User: The target is a WXG100 family type VII secretion target from Lactobacillales.

Target sequence: MSKIEINGSELTSAIETATSMQKAIKDSLSKADKLQAKLKDCKWRGEAKQSFVAYFDLIHQYHQDFEKALNKQKKALKFLDEAIPDFDSLPAPTKVRNL

Starting minibinder: EDLSEEAKDFAKSLAKEQKAVQKLLAILFGDDDDDDDDDDESSEKKAQKKKFKSPNVVLNKSINMVLQLAENGGGDDFSFDFL

Co-folded model of the target and the binder:
Amino acid sequence: MSKIEINGSELTSAIETATSMQKAIKDSLSKADKLQAKLKDCKWRGEAKQSFVAYFDLIHQYHQDFEKALNKQKKALKFLDEAIPDFDSLPAPTKVRNL
Amino acid sequence: EDLSEEAKDFAKSLAKEQKAVQKLLAILFGDDDDDDDDDDESSEKKAQKKKFKSPNVVLNKSINMVLQLAENGGGDDFSFDFL
């Protein structure tokens, strides 16, 4: 069984930071959609554009995957955070850092 | 043109995202983030760290690419040397 060594204030900070990061990713996805629309409608042509668009598509897909992974990690952190407020109901009066 | 402005906005958003990634990694893996190259305690933790480290590298390259577009505005002469 793996050890978990994170205190309650760091856990709360991690959840807040993960939430802010998810918002930043969604904002980046919105900006990416705008840039994609401009790329389709602009006068830019050629090999450089094609290379940029190919890489841009990869970045766009990567952001979607990253947002999914972040959401999964955030849910795991929230589950742990909810368990801490019920500490008096749990078997150990000290945190489960020795197990 | 407008492409340059949209590229600049995307680059700014990517920069914010990159800072958020670095901050989250420090909080989640801060206790072992300094020594991560040497000590991996579990495959699950290592896999999670790979996912977050990879976005930081991708974001850095993406910011450079998008800033090149913003500066040049695209165009026929634009040389994209990131690839």

Expert: All structures and outcomes here are computed predictions, untested by experiment.

User: The first step changes binder Ala7 to Pro, Leu14 to Ile and Gln48 to Tyr. Ala7 grazes target Leu35, Leu14 grazes target Ser28 and His63, and Gln48 has no lasting partner. What happens?

Expert: Predicted binding is about unchanged, so the start remains the running best. Pro7 meets target Leu35 and Tyr48 hydrogen-bonds to target Gln73, without net benefit.

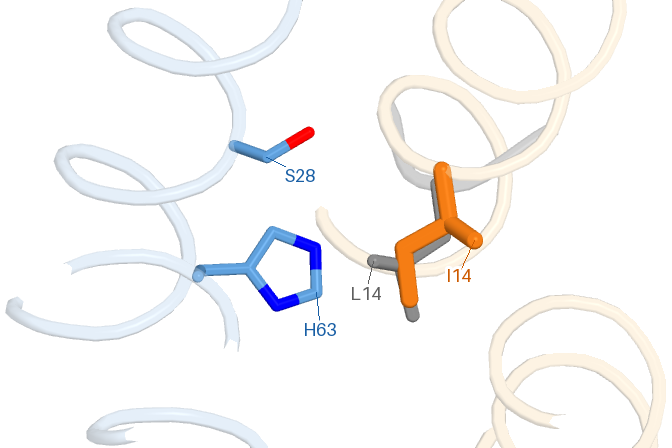
Leu14 to Ile near target Ser28 and His63, with the old side chain gray, the new orange and target residues blue. Each close-up shows one of several predicted models, with close polar atoms joined by dashes; the text counts only contacts that most of the models share.

User: What about binder Ser62 to Arg, Met65 to Leu, Leu69 to Gly and Leu83 to Ser? Between them, the originals touch target Trp44, Ser51, Phe52, Tyr55 and Ile59.

Expert: This is a large predicted loss and is discarded. No reliable pose emerges. Stripping packing from an aromatic patch may contribute, as may the bulky, charged arginine.

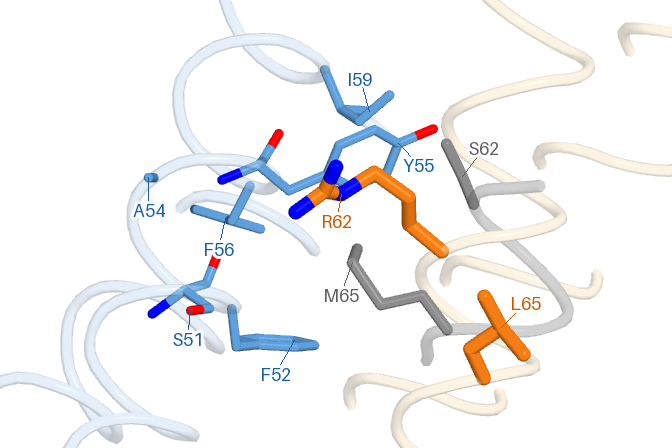
Ser62 to Arg and Met65 to Leu, overlaid on the earlier pose, near target Phe52, Tyr55 and Ile59.

User: And binder Phe10 to Tyr? This first-helix ring lies against target Ser28, Lys31, Ala32, Leu35 and Phe56.

Expert: The mutation is predicted to be harmless, but is not adopted. Tyrosine keeps those partners, suggesting its hydroxyl adds little.

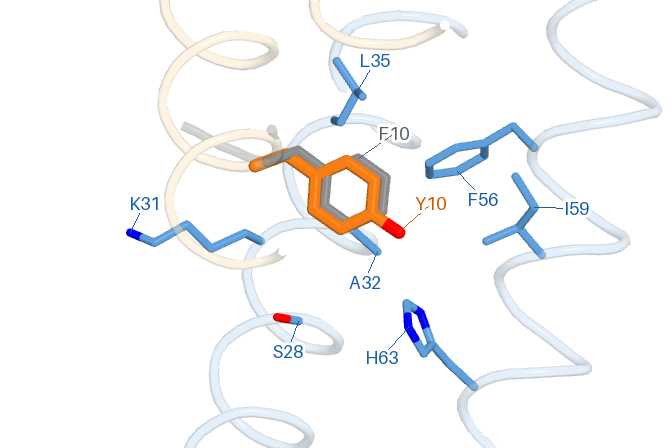
Phe10 to Tyr among target Ser28, Lys31, Leu35 and Phe56.

User: What does binder Leu69 to Gly do alone? Leu69, in the second helix, rests on target Trp44 and Phe52.

Expert: It gives a poorer predicted binder, which is dropped. Its placement is uncertain, but glycine probably leaves both rings uncovered and may loosen the helix.

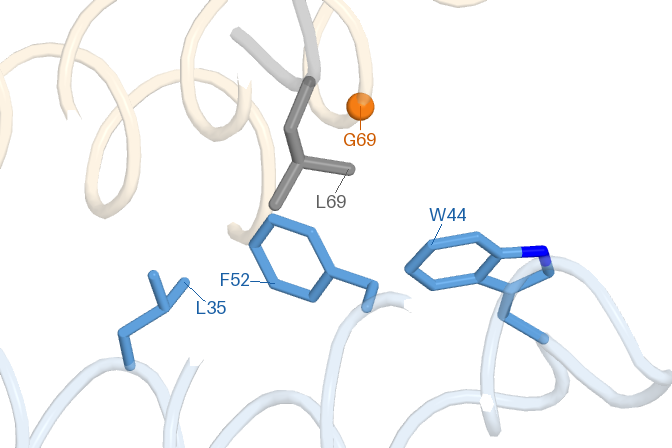
Leu69 to Gly beside target Leu35, Trp44 and Phe52.

User: Suppose binder Leu69 to Ala, at those same rings, joins Asp2 to Asn and Glu6 to Lys? Asp2 skims target Lys38, and Glu6 contacts target Leu35 and Lys38.

Expert: Expect a much weaker binder, with no dependable pose; the start stays. Alanine offers less hydrophobic surface, and Lys6 may repel the target's nearby lysines.

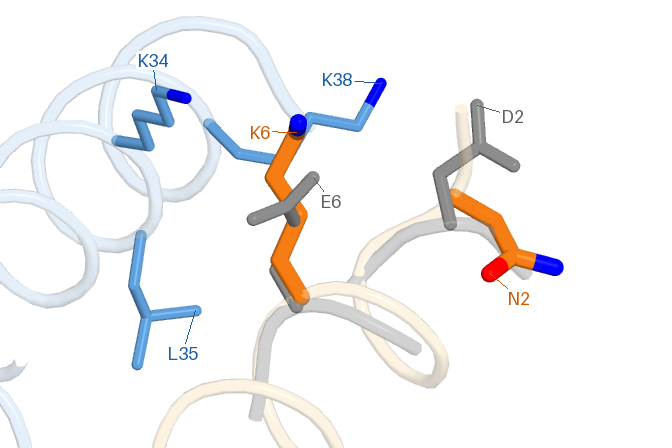
Glu6 to Lys and Asp2 to Asn near target Lys34, Leu35 and Lys38.

User: How about binder Pro55 to Gln, in the second helix against target Tyr62 and Phe66?

Expert: It is a predicted gain and becomes the running best. Gln55 keeps both contacts, and its backbone hydrogen-bonds to target Tyr62. Proline lacks an amide hydrogen and distorts helices, so replacing it may improve the local geometry.

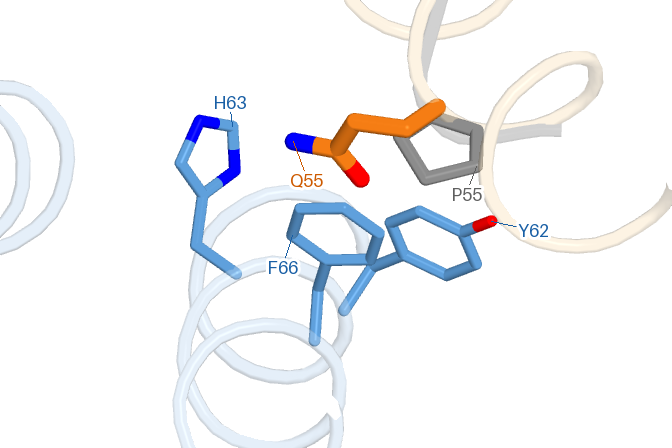
Pro55 to Gln beside target Tyr62, His63 and Phe66.

User: Next come binder Lys23 to Ser, Leu28 to Met and Phe52 to Leu. The originals touch target Thr17, Leu77 and Phe66, respectively.

Expert: Predicted binding holds level, and the running best stands. Ser23 only brushes target Thr17, Met28 shifts to target Ala14, and Leu52 retains target Phe66. These differences may be minor or may cancel.

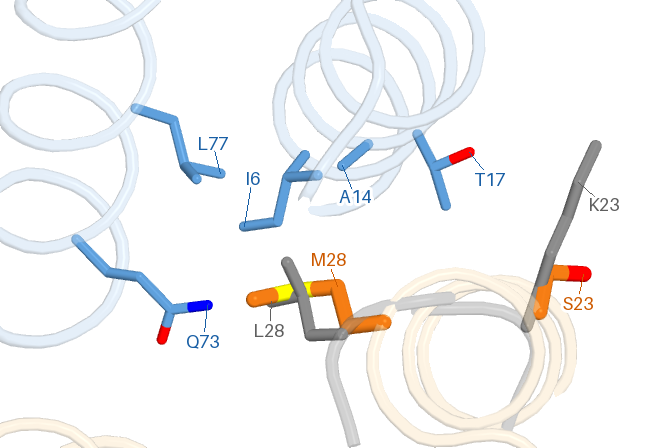
Leu28 to Met and Lys23 to Ser near target Ala14, Thr17 and Leu77.

User: What of binder Glu6 to Asp, Lys23 to Arg, Phe52 to Met and Leu69 to Ala? Their current target partners are, in order, Leu35 and Lys38; Thr17; Phe66; and Trp44 and Phe52.

Expert: The set is predicted to be harmful and is left behind. Asp6 forms a salt bridge with target Lys38, and Arg23 hydrogen-bonds to target Thr17. However, Asp6 loses target Leu35 and Ala69 loses target Trp44, so lost hydrophobic packing may outweigh the polar additions.

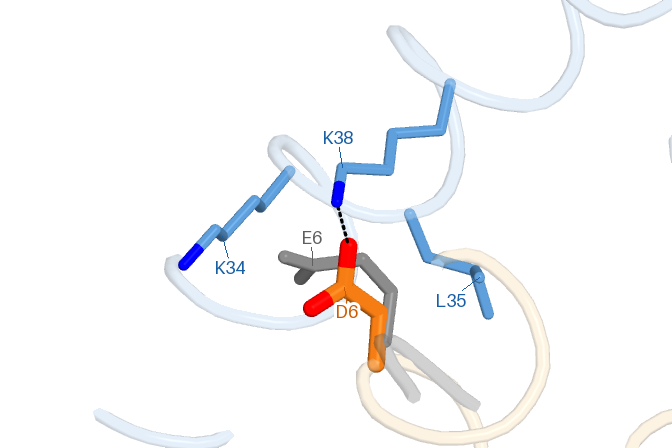
Glu6 to Asp near target Lys34, Leu35 and Lys38.

User: And binder Glu1 to Gln with Phe10 to Leu? Glu1 has no regular contact, while Phe10 meets target Ser28, Lys31, Ala32 and Phe56.

Expert: This is a better predicted binder, and both mutations carry forward. Gln1 stays free and Leu10 keeps those partners, so a ring seems unnecessary. Elsewhere, binder Leu59 gains target His63 and binder Met65 gains target Phe56, while binder Gln55 loses its backbone bond. Leucine may let the helices settle differently, though its effect is not isolated.

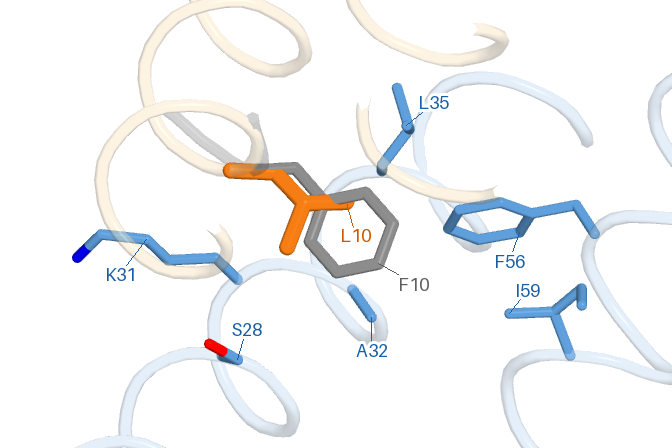
Phe10 to Leu among target Ser28, Lys31, Ala32 and Phe56.

User: The next step takes binder Glu6 to Thr, Ala20 to Leu and Lys51 to Met. These now touch target Lys38, Met21 and Phe66, respectively.

Expert: Together they are predicted to be helpful and enter the running best. Each keeps its partner, while Thr6 adds target Lys34 and Leu35, Leu20 adds target Ser20, and Met51 adds target Ala69. Broader packing by uncharged side chains is a plausible reason.

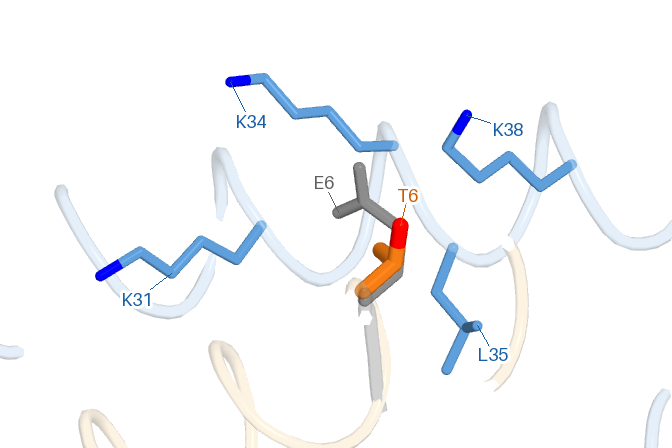
Glu6 to Thr near target Lys34, Leu35 and Lys38.

User: What about binder Glu17 to Leu, Leu24 to Tyr and Asp39 to Val? Glu17 touches target Ala24 and Ile25 and hydrogen-bonds to target Ser28 and His63. Leu24 covers target Ala14, Thr17 and Ala18, and loop residue Asp39 is unengaged.

Expert: The result is a predicted gain, and all are kept. Leu17 gives up the hydrogen bonds and lies against target Met21, Ala24 and Ile25. Tyr24 extends to target Met21 and Leu77 and hydrogen-bonds to target Gln73, while Val39 stays unengaged. Leucine probably suits this nonpolar patch better than a charge, and tyrosine may help by bridging target helices.

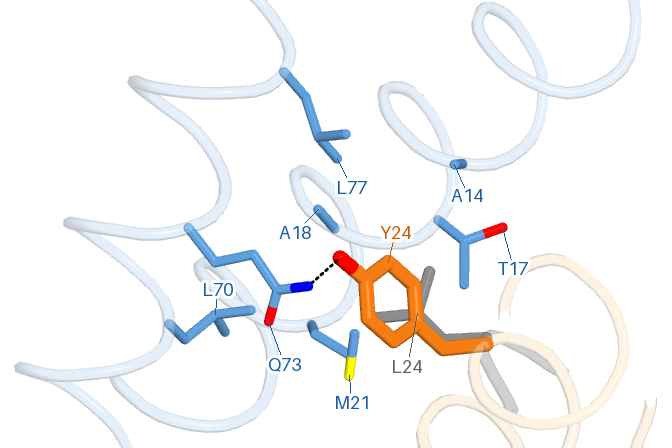
Leu24 to Tyr among target Ala14, Met21, Gln73 and Leu77.

User: And binder Gln55 to Leu, Val58 to Phe and Leu59 to Tyr? The originals cover target Tyr62, His63 and Phe66, with Gln55 hydrogen-bonding to that histidine.

Expert: This is a far poorer predicted binder and is rejected. It cannot be placed reliably. The larger rings may crowd the interface, and leucine's side chain cannot hydrogen-bond.

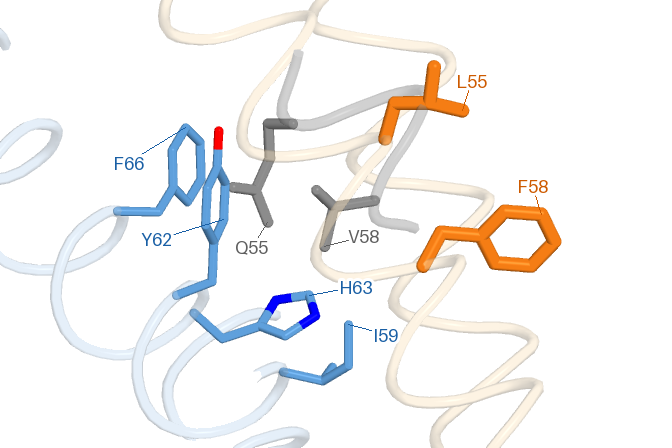
Gln55 to Leu and Val58 to Phe, overlaid on the earlier pose, near target Tyr62, His63 and Phe66.

User: How about binder Asp2 to Ser, Asp40 to Gly, Glu41 to Leu and Lys45 to Gln? Asp2 has a salt bridge to target Lys38, Lys45 grazes target Lys3, and the other two, in a loop, lack stable partners.

Expert: This is expected to be a stronger binder and becomes the running best. The salt bridge goes, but Leu41 and Gln45 settle against target Ile4, Gln45 hydrogen-bonds to target Ser2, and Gly40 brushes both. Engaging the target's N-terminal segment may explain the gain.

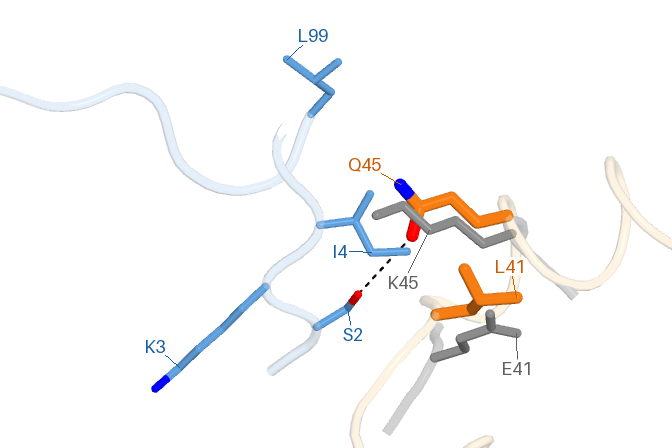
Lys45 to Gln and Glu41 to Leu near target Ser2, Lys3 and Ile4.

User: What follows from binder Gln48 to Glu, Val58 to Ile and Phe82 to Leu? Gln48 skims target Gln73, Val58 contacts target Tyr62, and Phe82 now has no steady partner.

Expert: The predicted effect is neutral, so none is kept. Glu48 meets target Gln73 and pairs with target Arg97, Ile58 adds target His63, and Leu82 reaches target Tyr55. The contacts do not explain the tie.

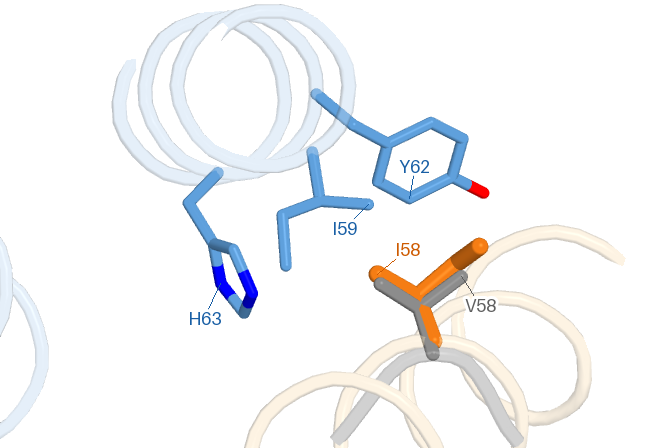
Val58 to Ile near target Ile59, Tyr62 and His63.

User: And binder Gln1 to Asn, Ala7 to Val and Ser62 to Asp? Gln1's backbone bonds to target Lys38, Ala7 grazes target Leu35, and Ser62 hydrogen-bonds to target His63.

Expert: That is a predicted loss, leaving the running best intact. Both hydrogen bonds survive, Val7 meets target Leu35 and Asp62 meets target Ile59, but binder Leu3 loses target Lys38 and Leu39. That lost packing, or a charge beside isoleucine, could be responsible.

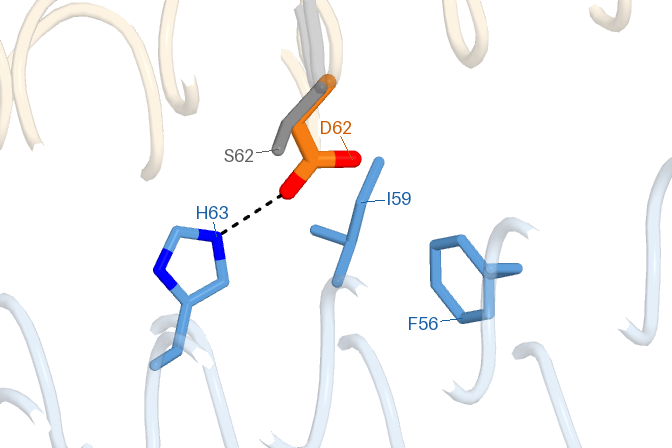
Ser62 to Asp near target Phe56, Ile59 and His63.

User: What does binder Val58 to Ile do alone, against target Tyr62?

Expert: It is predicted to be harmless, but is not retained. Ile58 keeps that contact, probably because the side chains are similar, though binder Ser62 loses its bond to target His63.

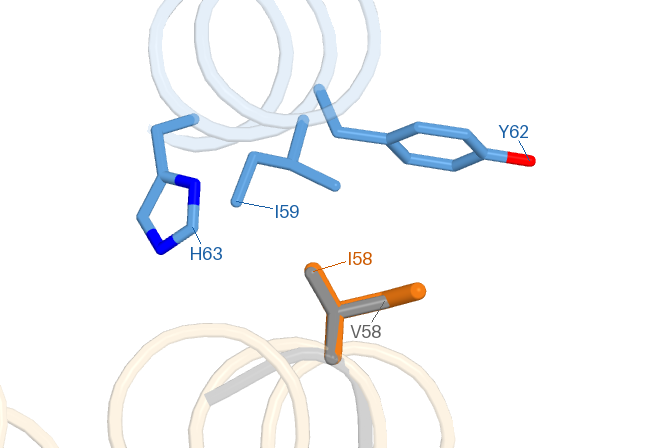
Val58 to Ile beside target Ile59, Tyr62 and His63.

User: And binder Gln48 to Glu with Val58 to Ile, where the originals skim target Gln73 and contact target Tyr62?

Expert: Predicted binding is again about the same, and neither is adopted. Glu48 lies against target Gln73 and Ile58 adds target Ile59 and His63, while binder Gln55 loses target Tyr62, perhaps an even trade.

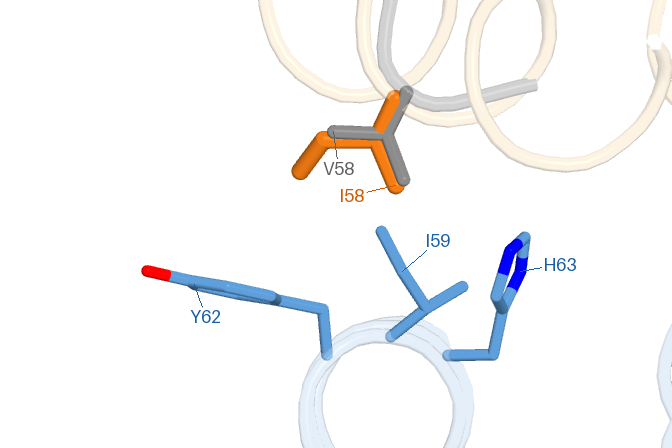
Val58 to Ile with target Ile59, Tyr62 and His63.

User: Which design is best overall, and what does this target want?

Expert: The running best after the step containing Glu41 to Leu is a far better predicted binder than the start, with a confidently modelled interface: QSLSETAKDLAKSLAKLQKLVQKYLAILFGDDDDDDDDVGLSSEQKAQKKMFKSQNVVLNKSINMVLQLAENGGGDDFSFDFL

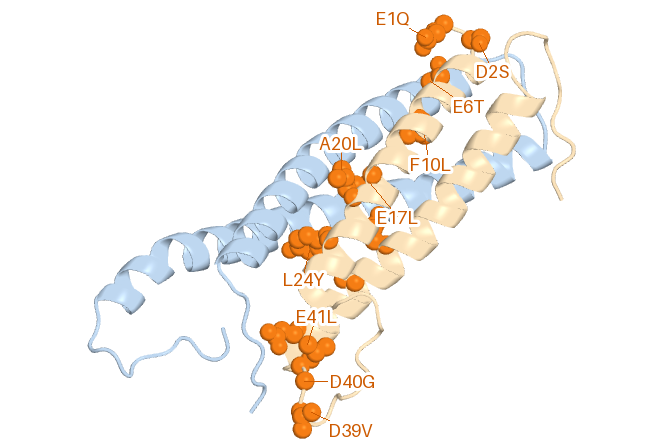
The final complex, with the target pale blue, the binder pale orange and side chains that differ from the start as orange spheres.

Along the binder's first helix, the predictions favor Thr6 near target Leu35, leucines at 10, 17 and 20 along the target's Ser20 to Ala32 stretch, and Tyr24 reaching target Gln73. Beyond it, they favor Leu41 and Gln45 at the target's N-terminus and Met51 against target Ala69. All of these arrive in groups, so individual credit is uncertain.

The clearest evidence, from single mutations, favors glutamine over proline at binder position 55, beside target Tyr62 and Phe66, and keeping hydrophobic Leu69 on target Trp44 and Phe52. The predictions argue against shrinking that leucine and, more tentatively, against lysine at binder position 6, charge at 62, and large rings at 58 and 59 combined with losing Gln55.